Our target is the UPF0235 protein DCW68_06425, from Alphaproteobacteria.

Target sequence: MMFTPTNNGLRFMVKLTPKGRKNALCGTISSPEGGEILKASVTAAPEDGKANEALIRLLSDSWDIPRATFCLTSGATSRLKGLFISGNPQALIGQAEGWPKISPGSKRK

Starting minibinder: DEEDEERRYFILYRFYQYFFDSLEEFAARGMSERKYRILHRLKRQFEALFERSDDPDDFAILQAGFETFKRLVRRLLQ

Predicted structure:
Amino acid sequence: MMFTPTNNGLRFMVKLTPKGRKNALCGTISSPEGGEILKASVTAAPEDGKANEALIRLLSDSWDIPRATFCLTSGATSRLKGLFISGNPQALIGQAEGWPKISPGSKRK
Amino acid sequence: DEEDEERRYFILYRFYQYFFDSLEEFAARGMSERKYRILHRLKRQFEALFERSDDPDDFAILQAGFETFKRLVRRLLQ
Repeated sequence: MMFTPTNNGLRFMVKLTPKGRKNALCGTISSPEGGEILKASVTAAPEDGKANEALIRLLSDSWDIPRATFCLTSGATSRLKGLFISGNPQALIGQAEGWPKISPGSKRK
Repeated sequence: DEEDEERRYFILYRFYQYFFDSLEEFAARGMSERKYRILHRLKRQFEALFERSDDPDDFAILQAGFETFKRLVRRLLQ
């Protein structure tokens, strides 16, 4: 499962590729030992938090969740980001079933 | 190679899961500020190891570092 429930929200991990061709959710990668990491690309450069800000905007837009509910919990590497969504974890888990993990290949017409 | 890169990131994934679970346990037990500082120092030490160990041949070093982190955290909880 991609999300880890906590008392006050959900934690998850994103492998972020900055300076990509487009802002997109790119699916997930899984380990046989368990765990699931969301892949995302953004066009923004990594410097000065620009890629992180673009990632949060992408997630907010893709999942229809206010940007203010996202918090970056770890950024130990340039690519793997830990994120947190604040809220009731049971309600969020229910909503998360409808959250896309892959952005549409073309524009939504 | 892409699979080796993914294996490295899954060590980091498991590390952060363990770290955040440890924070919850520290809060539940009312651990001291000193023990929290030690926990965060151990976290930073592993993160530095991960950044230094970007070669696929370093995978065993990362795995050993994570096992050491877990052992030290368990001692803090005792």

Every structure and outcome we discuss is a computed prediction, and none has been measured at the bench.

## Variant 1: Phe10Arg

We begin with Phe10Arg in the binder's first helix, and predicted affinity falls relative to the template, our best design so far. The phenylalanine lies against the target's Ile29, Ser30, Ser31, Gly35 and Ile37. With arginine there, the binder cannot be placed reliably. A flexible, charged side chain is probably a poor cover for these isoleucines and small strand residues.

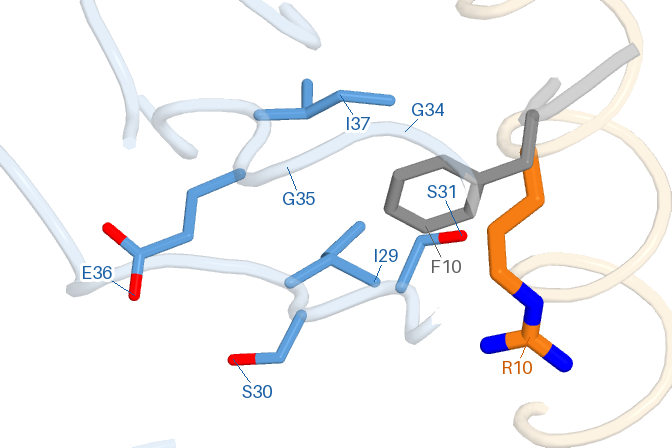
Phe10Arg beside the target's Ile29, Ser31, Gly35 and Ile37, with the old side chain gray, the new one orange and target residues blue. These views use one predicted model apiece and draw its polar contacts as dashes; the discussion ignores those that don't recur across predictions.

## Variant 2: Tyr13Leu and Phe20Trp

Together, Tyr13Leu and Phe20Trp are predicted to destabilize the complex. In the template, Tyr13 rests on the target's Met13, Gly35 and Ile37, while Phe20 meets its Arg11 and Thr73. The variant's pose is uncertain. Leucine may underfill one site or tryptophan may crowd the other, and we cannot separate the two effects.

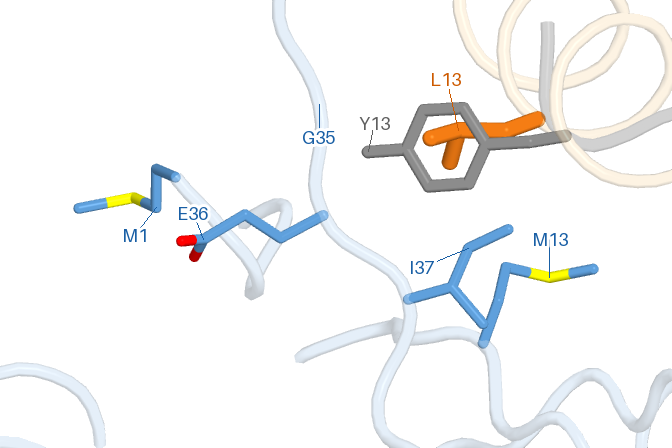
Tyr13Leu near the target's Met13, Gly35 and Ile37.

## Variant 3: Glu24Arg

Further along the first helix, Glu24Arg is predicted to be harmful. The glutamate only grazes the target's Thr6 and Arg11, and the variant has no dependable pose. Losing a negative charge near that target arginine, and adding a positive one, could cost more than such light contact suggests.

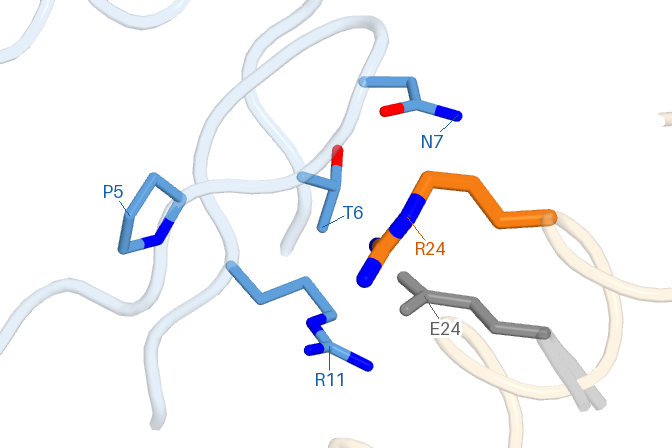
Glu24Arg with the target's Thr6 and Arg11.

## Variant 4: Tyr16Asp and Gln17Met

With Tyr16Asp and Gln17Met, predicted affinity drops. The binder's Tyr16 leans on the target's Met13 and Ser74, and its Gln17 hydrogen bonds to the target's Thr4 and Arg11. Aspartate lacks the ring's broad surface, and methionine lacks the amide's polar groups. Either loss might explain why the binder no longer settles into a clear position.

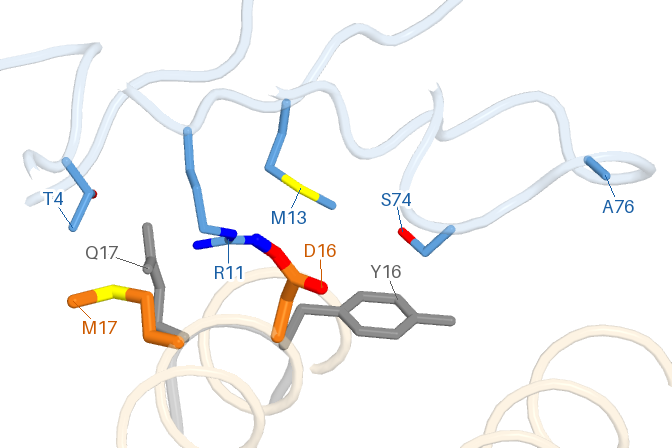
Tyr16Asp and Gln17Met among the target's Thr4, Arg11, Met13 and Ser74.

## Variant 5: Tyr16His and Phe20Tyr

The pairing of Tyr16His with Phe20Tyr is predicted to be damaging, and it leaves the pose in doubt. Both positions remain aromatic. However, histidine offers the target's Met13 a smaller, more polar ring, and tyrosine adds a hydroxyl where the binder meets the target's Arg11 and Thr73. Simply having a ring at each position does not seem to be enough.

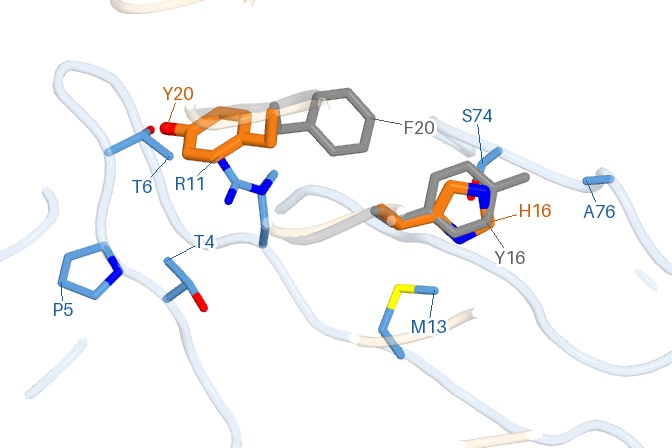
Tyr16His and Phe20Tyr, laid onto the template's pose, near the target's Arg11, Met13 and Ser74.

## Variant 6: Phe10Gln

Back at binder position 10, Phe10Gln lowers predicted affinity. The ring's contacts around the target's Ile29 and Ile37 give way to an unresolved interface. Glutamine is neutral, so charge alone is unlikely to explain the arginine result. What both substitutions remove is a flat, nonpolar face.

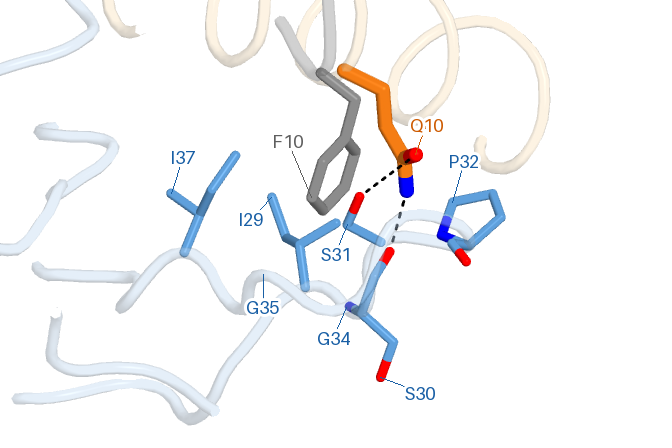
Phe10Gln alongside the target's Ile29, Ser30, Ser31 and Ile37.

## Variant 7: Glu51Thr

In the binder's second helix, Glu51Thr is predicted to destabilize the complex. Glu51 makes only glancing contact with the target's Ala76, Thr77 and Ser78, yet with threonine the binding mode becomes unclear. These contacts do not really explain the result. Threonine's shorter reach, or its lower preference for helices, may contribute.

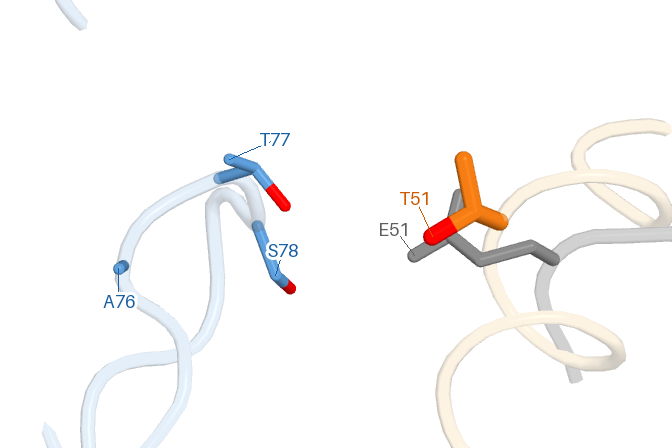
Glu51Thr next to the target's Ala76, Thr77 and Ser78.

## Variant 8: Phe10Tyr

Now consider Phe10Tyr, which is predicted to be harmful. The ring survives and only a hydroxyl is added, but the binder is no longer convincingly placed. The phenylalanine site, bounded by the target's Ile29, Ser30, Ser31, Gly35 and Ile37, may have no room for that group or no hydrogen bond partner for it.

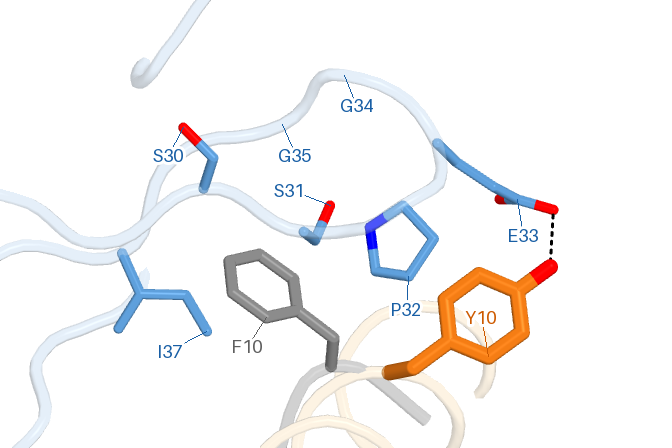
Phe10Tyr with the target's Ser30, Ser31, Gly35 and Ile37.

## Variant 9: Glu6Arg and Tyr13Met

When Glu6Arg is combined with Tyr13Met, predicted affinity falls. The template's Glu6 touches the target's Ile29, and its Tyr13 covers the target's Met13, Gly35 and Ile37. We get no trustworthy contacts for either replacement. This variant shares the loss of the Tyr13 ring with variant 2, which makes that a suspect, although neither variant isolates it.

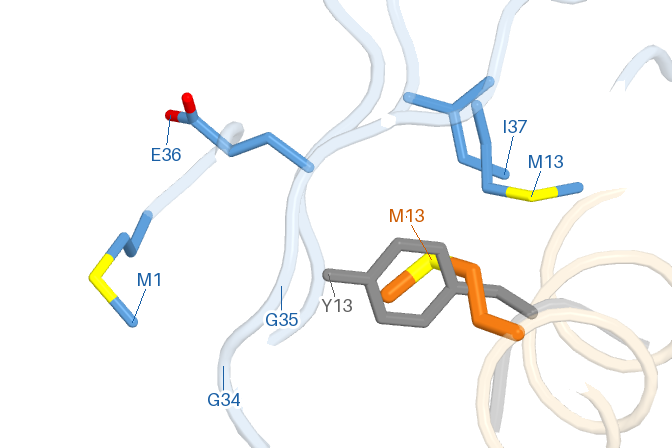
Tyr13Met near the target's Met13, Gly35 and Ile37.

## Variant 10: Glu51Val

Glu51Val is predicted to be damaging. The glutamate's faint contact with the target's Ala76, Thr77 and Ser78 is again replaced by an uncertain pose. Valine and threonine are both short, uncharged and branched close to the backbone. Any of those traits could matter, and the contacts do not tell us which.

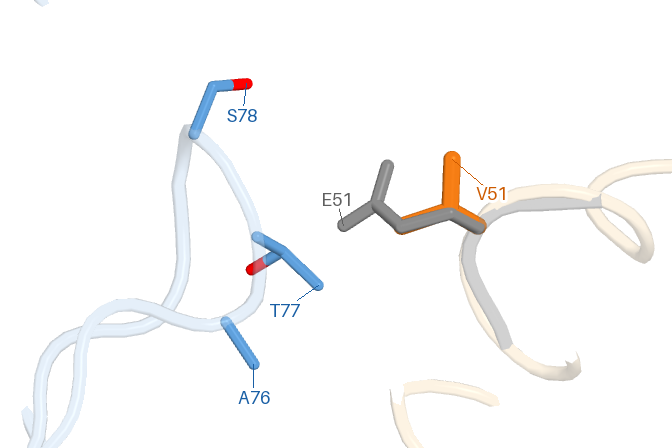
Glu51Val, laid onto the template's pose, beside the target's Ala76, Thr77 and Ser78.

## Variant 11: Arg14Leu and Glu24Gln

Making Arg14Leu and Glu24Gln together reduces predicted affinity. The binder's Arg14 brushes the target's Ser31 and Glu33, and its Glu24 brushes the target's Thr6 and Arg11. Each mutation removes a charge near an opposite charge on the target, and the pose becomes unreliable. Weakened electrostatic attraction would fit both this result and Glu24Arg, though here either mutation could be responsible.

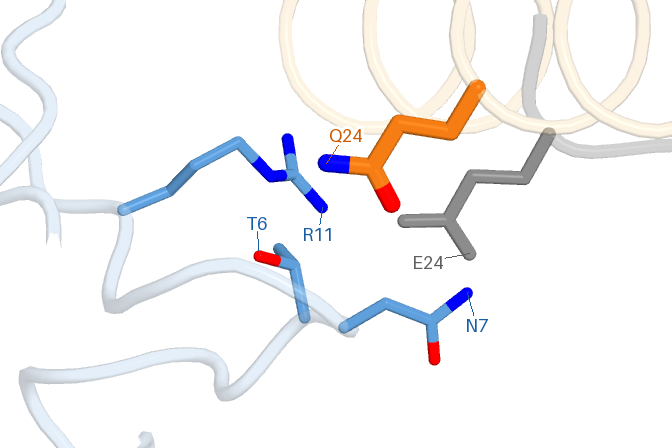
Glu24Gln near the target's Thr6, Asn7 and Arg11.

## Variant 12: Tyr13Asn

On its own, Tyr13Asn is predicted to destabilize the complex. The tyrosine spans the target's Met13, Gly35 and Ile37, whereas the asparagine variant has no well-defined placement. This time the loss belongs to binder position 13 alone. A short, polar amide probably leaves that largely nonpolar patch poorly covered.

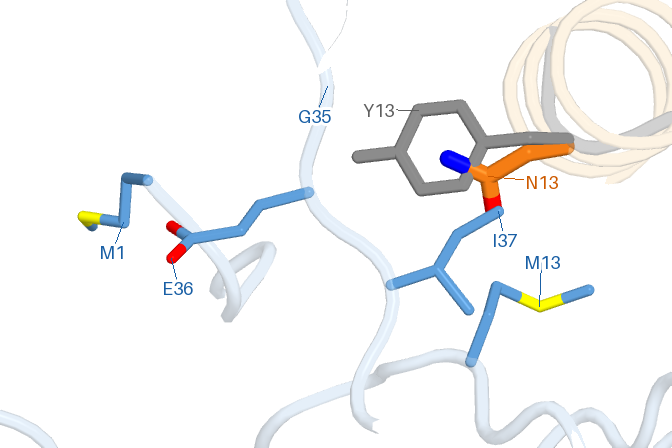
Tyr13Asn, laid onto the template's pose, with the target's Met13, Gly35 and Ile37.

## Variant 13: Tyr9Asp

With Tyr9Asp, predicted affinity rises. The binder's tyrosine lies against the target's Lys15, Arg79 and Leu80. Aspartate gives up the Arg79 contact, still touches the other two, and forms a salt bridge with Lys15. At this positively charged spot, a complementary charge appears to be worth more than a ring. We carry Asp9 forward in the new template.

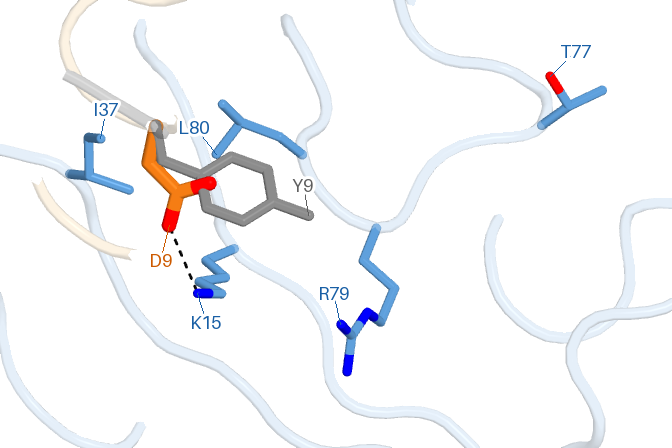
Tyr9Asp beside the target's Lys15, Arg79 and Leu80.

## Variant 14: Phe10Lys and Phe20Gln

Applied to that template, Phe10Lys and Phe20Gln are predicted to be severely damaging. The binder loses one ring from the target's Ile29 and Ile37 patch and another from its Arg11 and Thr73, and no credible pose remains. The result agrees with the earlier changes at position 10, but we cannot say how much the glutamine adds to the loss.

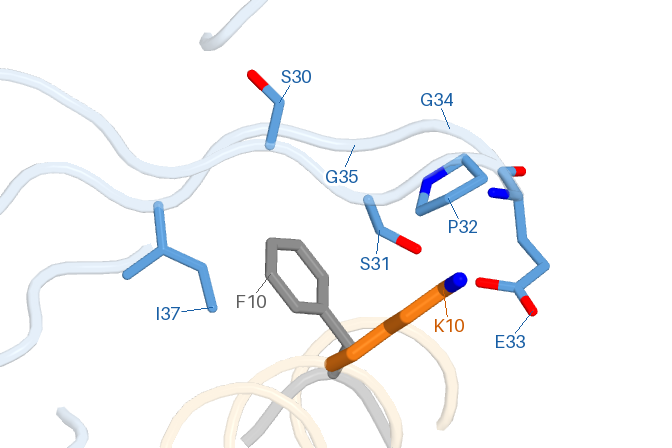
Phe10Lys, laid onto the template's pose, near the target's Ser30, Ser31, Gly35 and Ile37.

## Variant 15: Glu6Arg and Tyr16Trp

Next come Glu6Arg and Tyr16Trp, and predicted affinity rises sharply. Arg6 touches the target's Ile29, just as the glutamate does. Trp16 keeps the tyrosine's contacts with the target's Met13 and Ser74, and extends to its Gly75, Leu80, Lys81 and Gly82. Glycines have no side chain, so a broad indole ring can lie close to the backbone there.

Elsewhere, the binder's Phe10 gains contact with the target's Glu36, its Leu12 reaches the target's Met13, and its Lys43 hydrogen bonds to the target's Ser74. The wider footprint makes tryptophan a plausible source of the gain, but the two mutations arrive together and neither can claim it alone. Both join Asp9 in the template.

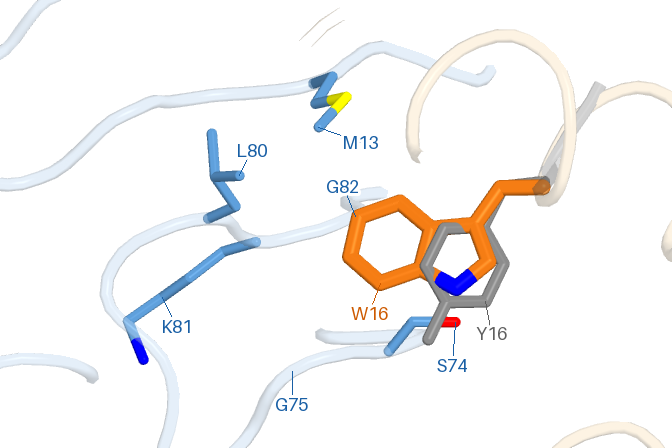
Tyr16Trp among the target's Met13, Ser74, Gly75, Leu80, Lys81 and Gly82.

## Variant 16: Met31Leu and Lys70Arg

Met31Leu and Lys70Arg are predicted to be tolerated, with essentially no change in affinity. Position 31 is in a binder loop and position 70 is in its third helix. Neither makes lasting contact with the target before or after these conservative swaps. The binder's Glu51 picks up a contact with the target's Ser78, to no evident benefit, so the template stays as it is.

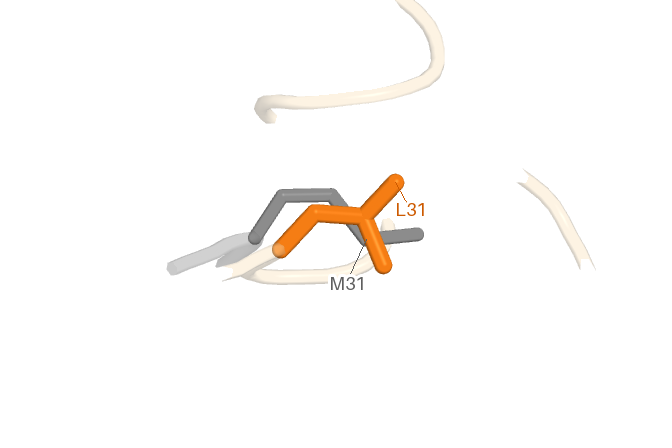
Met31Leu, with no target residue close enough to be drawn.

## Variant 17: Tyr13Lys

Tyr13Lys is predicted to destabilize the complex greatly. The ring that covers the target's Met13, Gly35 and Ile37 is gone, and the binder's position becomes uncertain. Lysine has length, but it is narrow and ends in a charge that is costly to bury. Together with the leucine, methionine and asparagine variants, this suggests that the site favors a broad aromatic side chain.

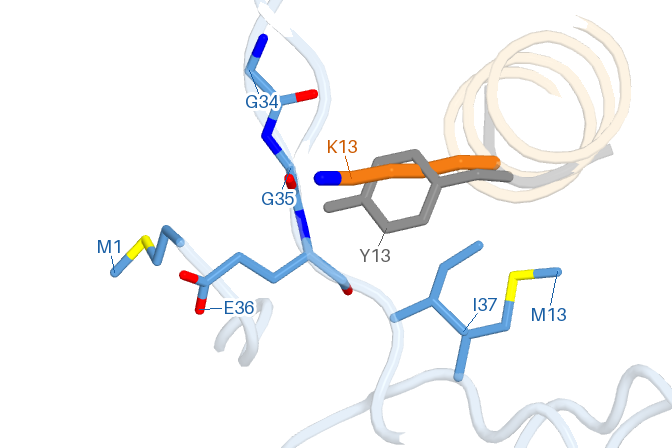
Tyr13Lys, laid onto the template's pose, near the target's Met13, Gly35 and Ile37.

## Variant 18: Glu47Gln and Leu49Phe

With Glu47Gln and Leu49Phe in the second helix, predicted affinity falls steeply. The binder's Glu47 only skims the target's Ser74, and its Leu49 has no persistent target contact, yet the variant cannot be placed with confidence. The contacts do not account for so large a loss. The bulkier phenylalanine might disturb the binder's own packing, or the lost charge might matter.

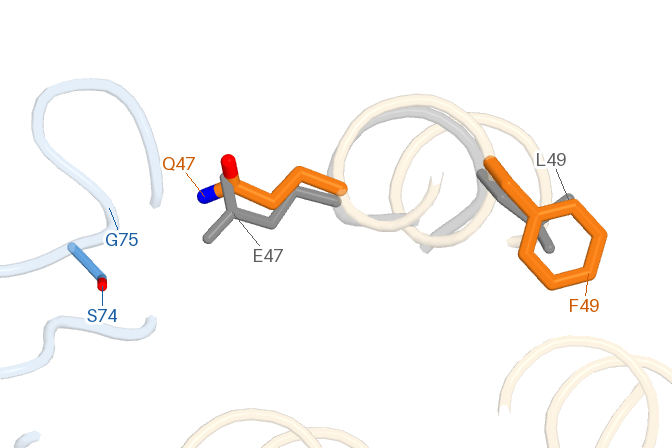
Glu47Gln and Leu49Phe, laid onto the template's pose, with the target's Ser74 and Gly75.

## What the target favors

The best design overall is variant 15, which carries Glu6Arg, Tyr9Asp and Tyr16Trp. Its predicted affinity is far above that of the starting design, and its interface is modelled with confidence.

Final sequence: DEEDERRRDFILYRFWQYFFDSLEEFAARGMSERKYRILHRLKRQFEALFERSDDPDDFAILQAGFETFKRLVRRLLQ

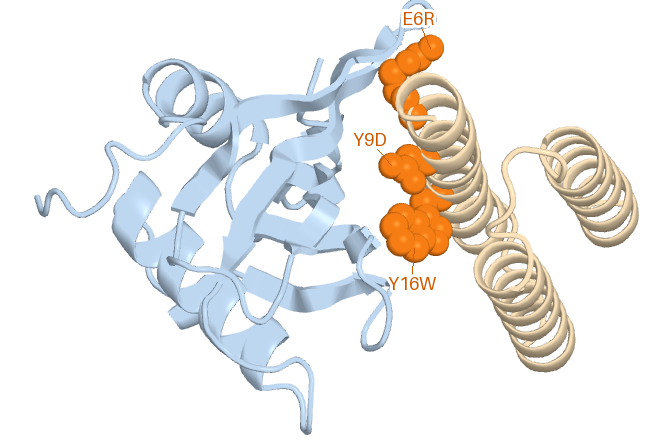
The final complex, with the target pale blue, the binder pale orange and the side chains that differ from the start as orange spheres.

The predictions favor a row of aromatic side chains along the binder's first helix, laid across the target's strands. Position 10 prefers phenylalanine over the target's Ile29 and Ile37, even compared with tyrosine. Position 13 does best with tyrosine against the target's Met13, Gly35 and Ile37. The best design has tryptophan at 16, reaching from the target's Met13 to its Gly82, and keeps Phe20 against the target's Arg11 and Thr73, although those two positions are only ever changed alongside another. The binder's Leu12 and Phe50 add nonpolar contact with the target's Leu80.

Around these rings, the predictions favor matched polar groups. The binder's Asp9 and Glu5 form salt bridges with the target's Lys15, and its Gln17 hydrogen bonds to the target's Thr4 and Arg11. From the second helix, Lys43 and Glu51 hydrogen bond to the target's Ser74 and Ser78, respectively.

The same predictions argue against trading the rings at binder positions 10 and 13 for flexible, polar or charged side chains, against a positive charge at 24, and against short, branched residues at 51. They also suggest caution at the edges of the interface, where residues with very little target contact can still be costly to change.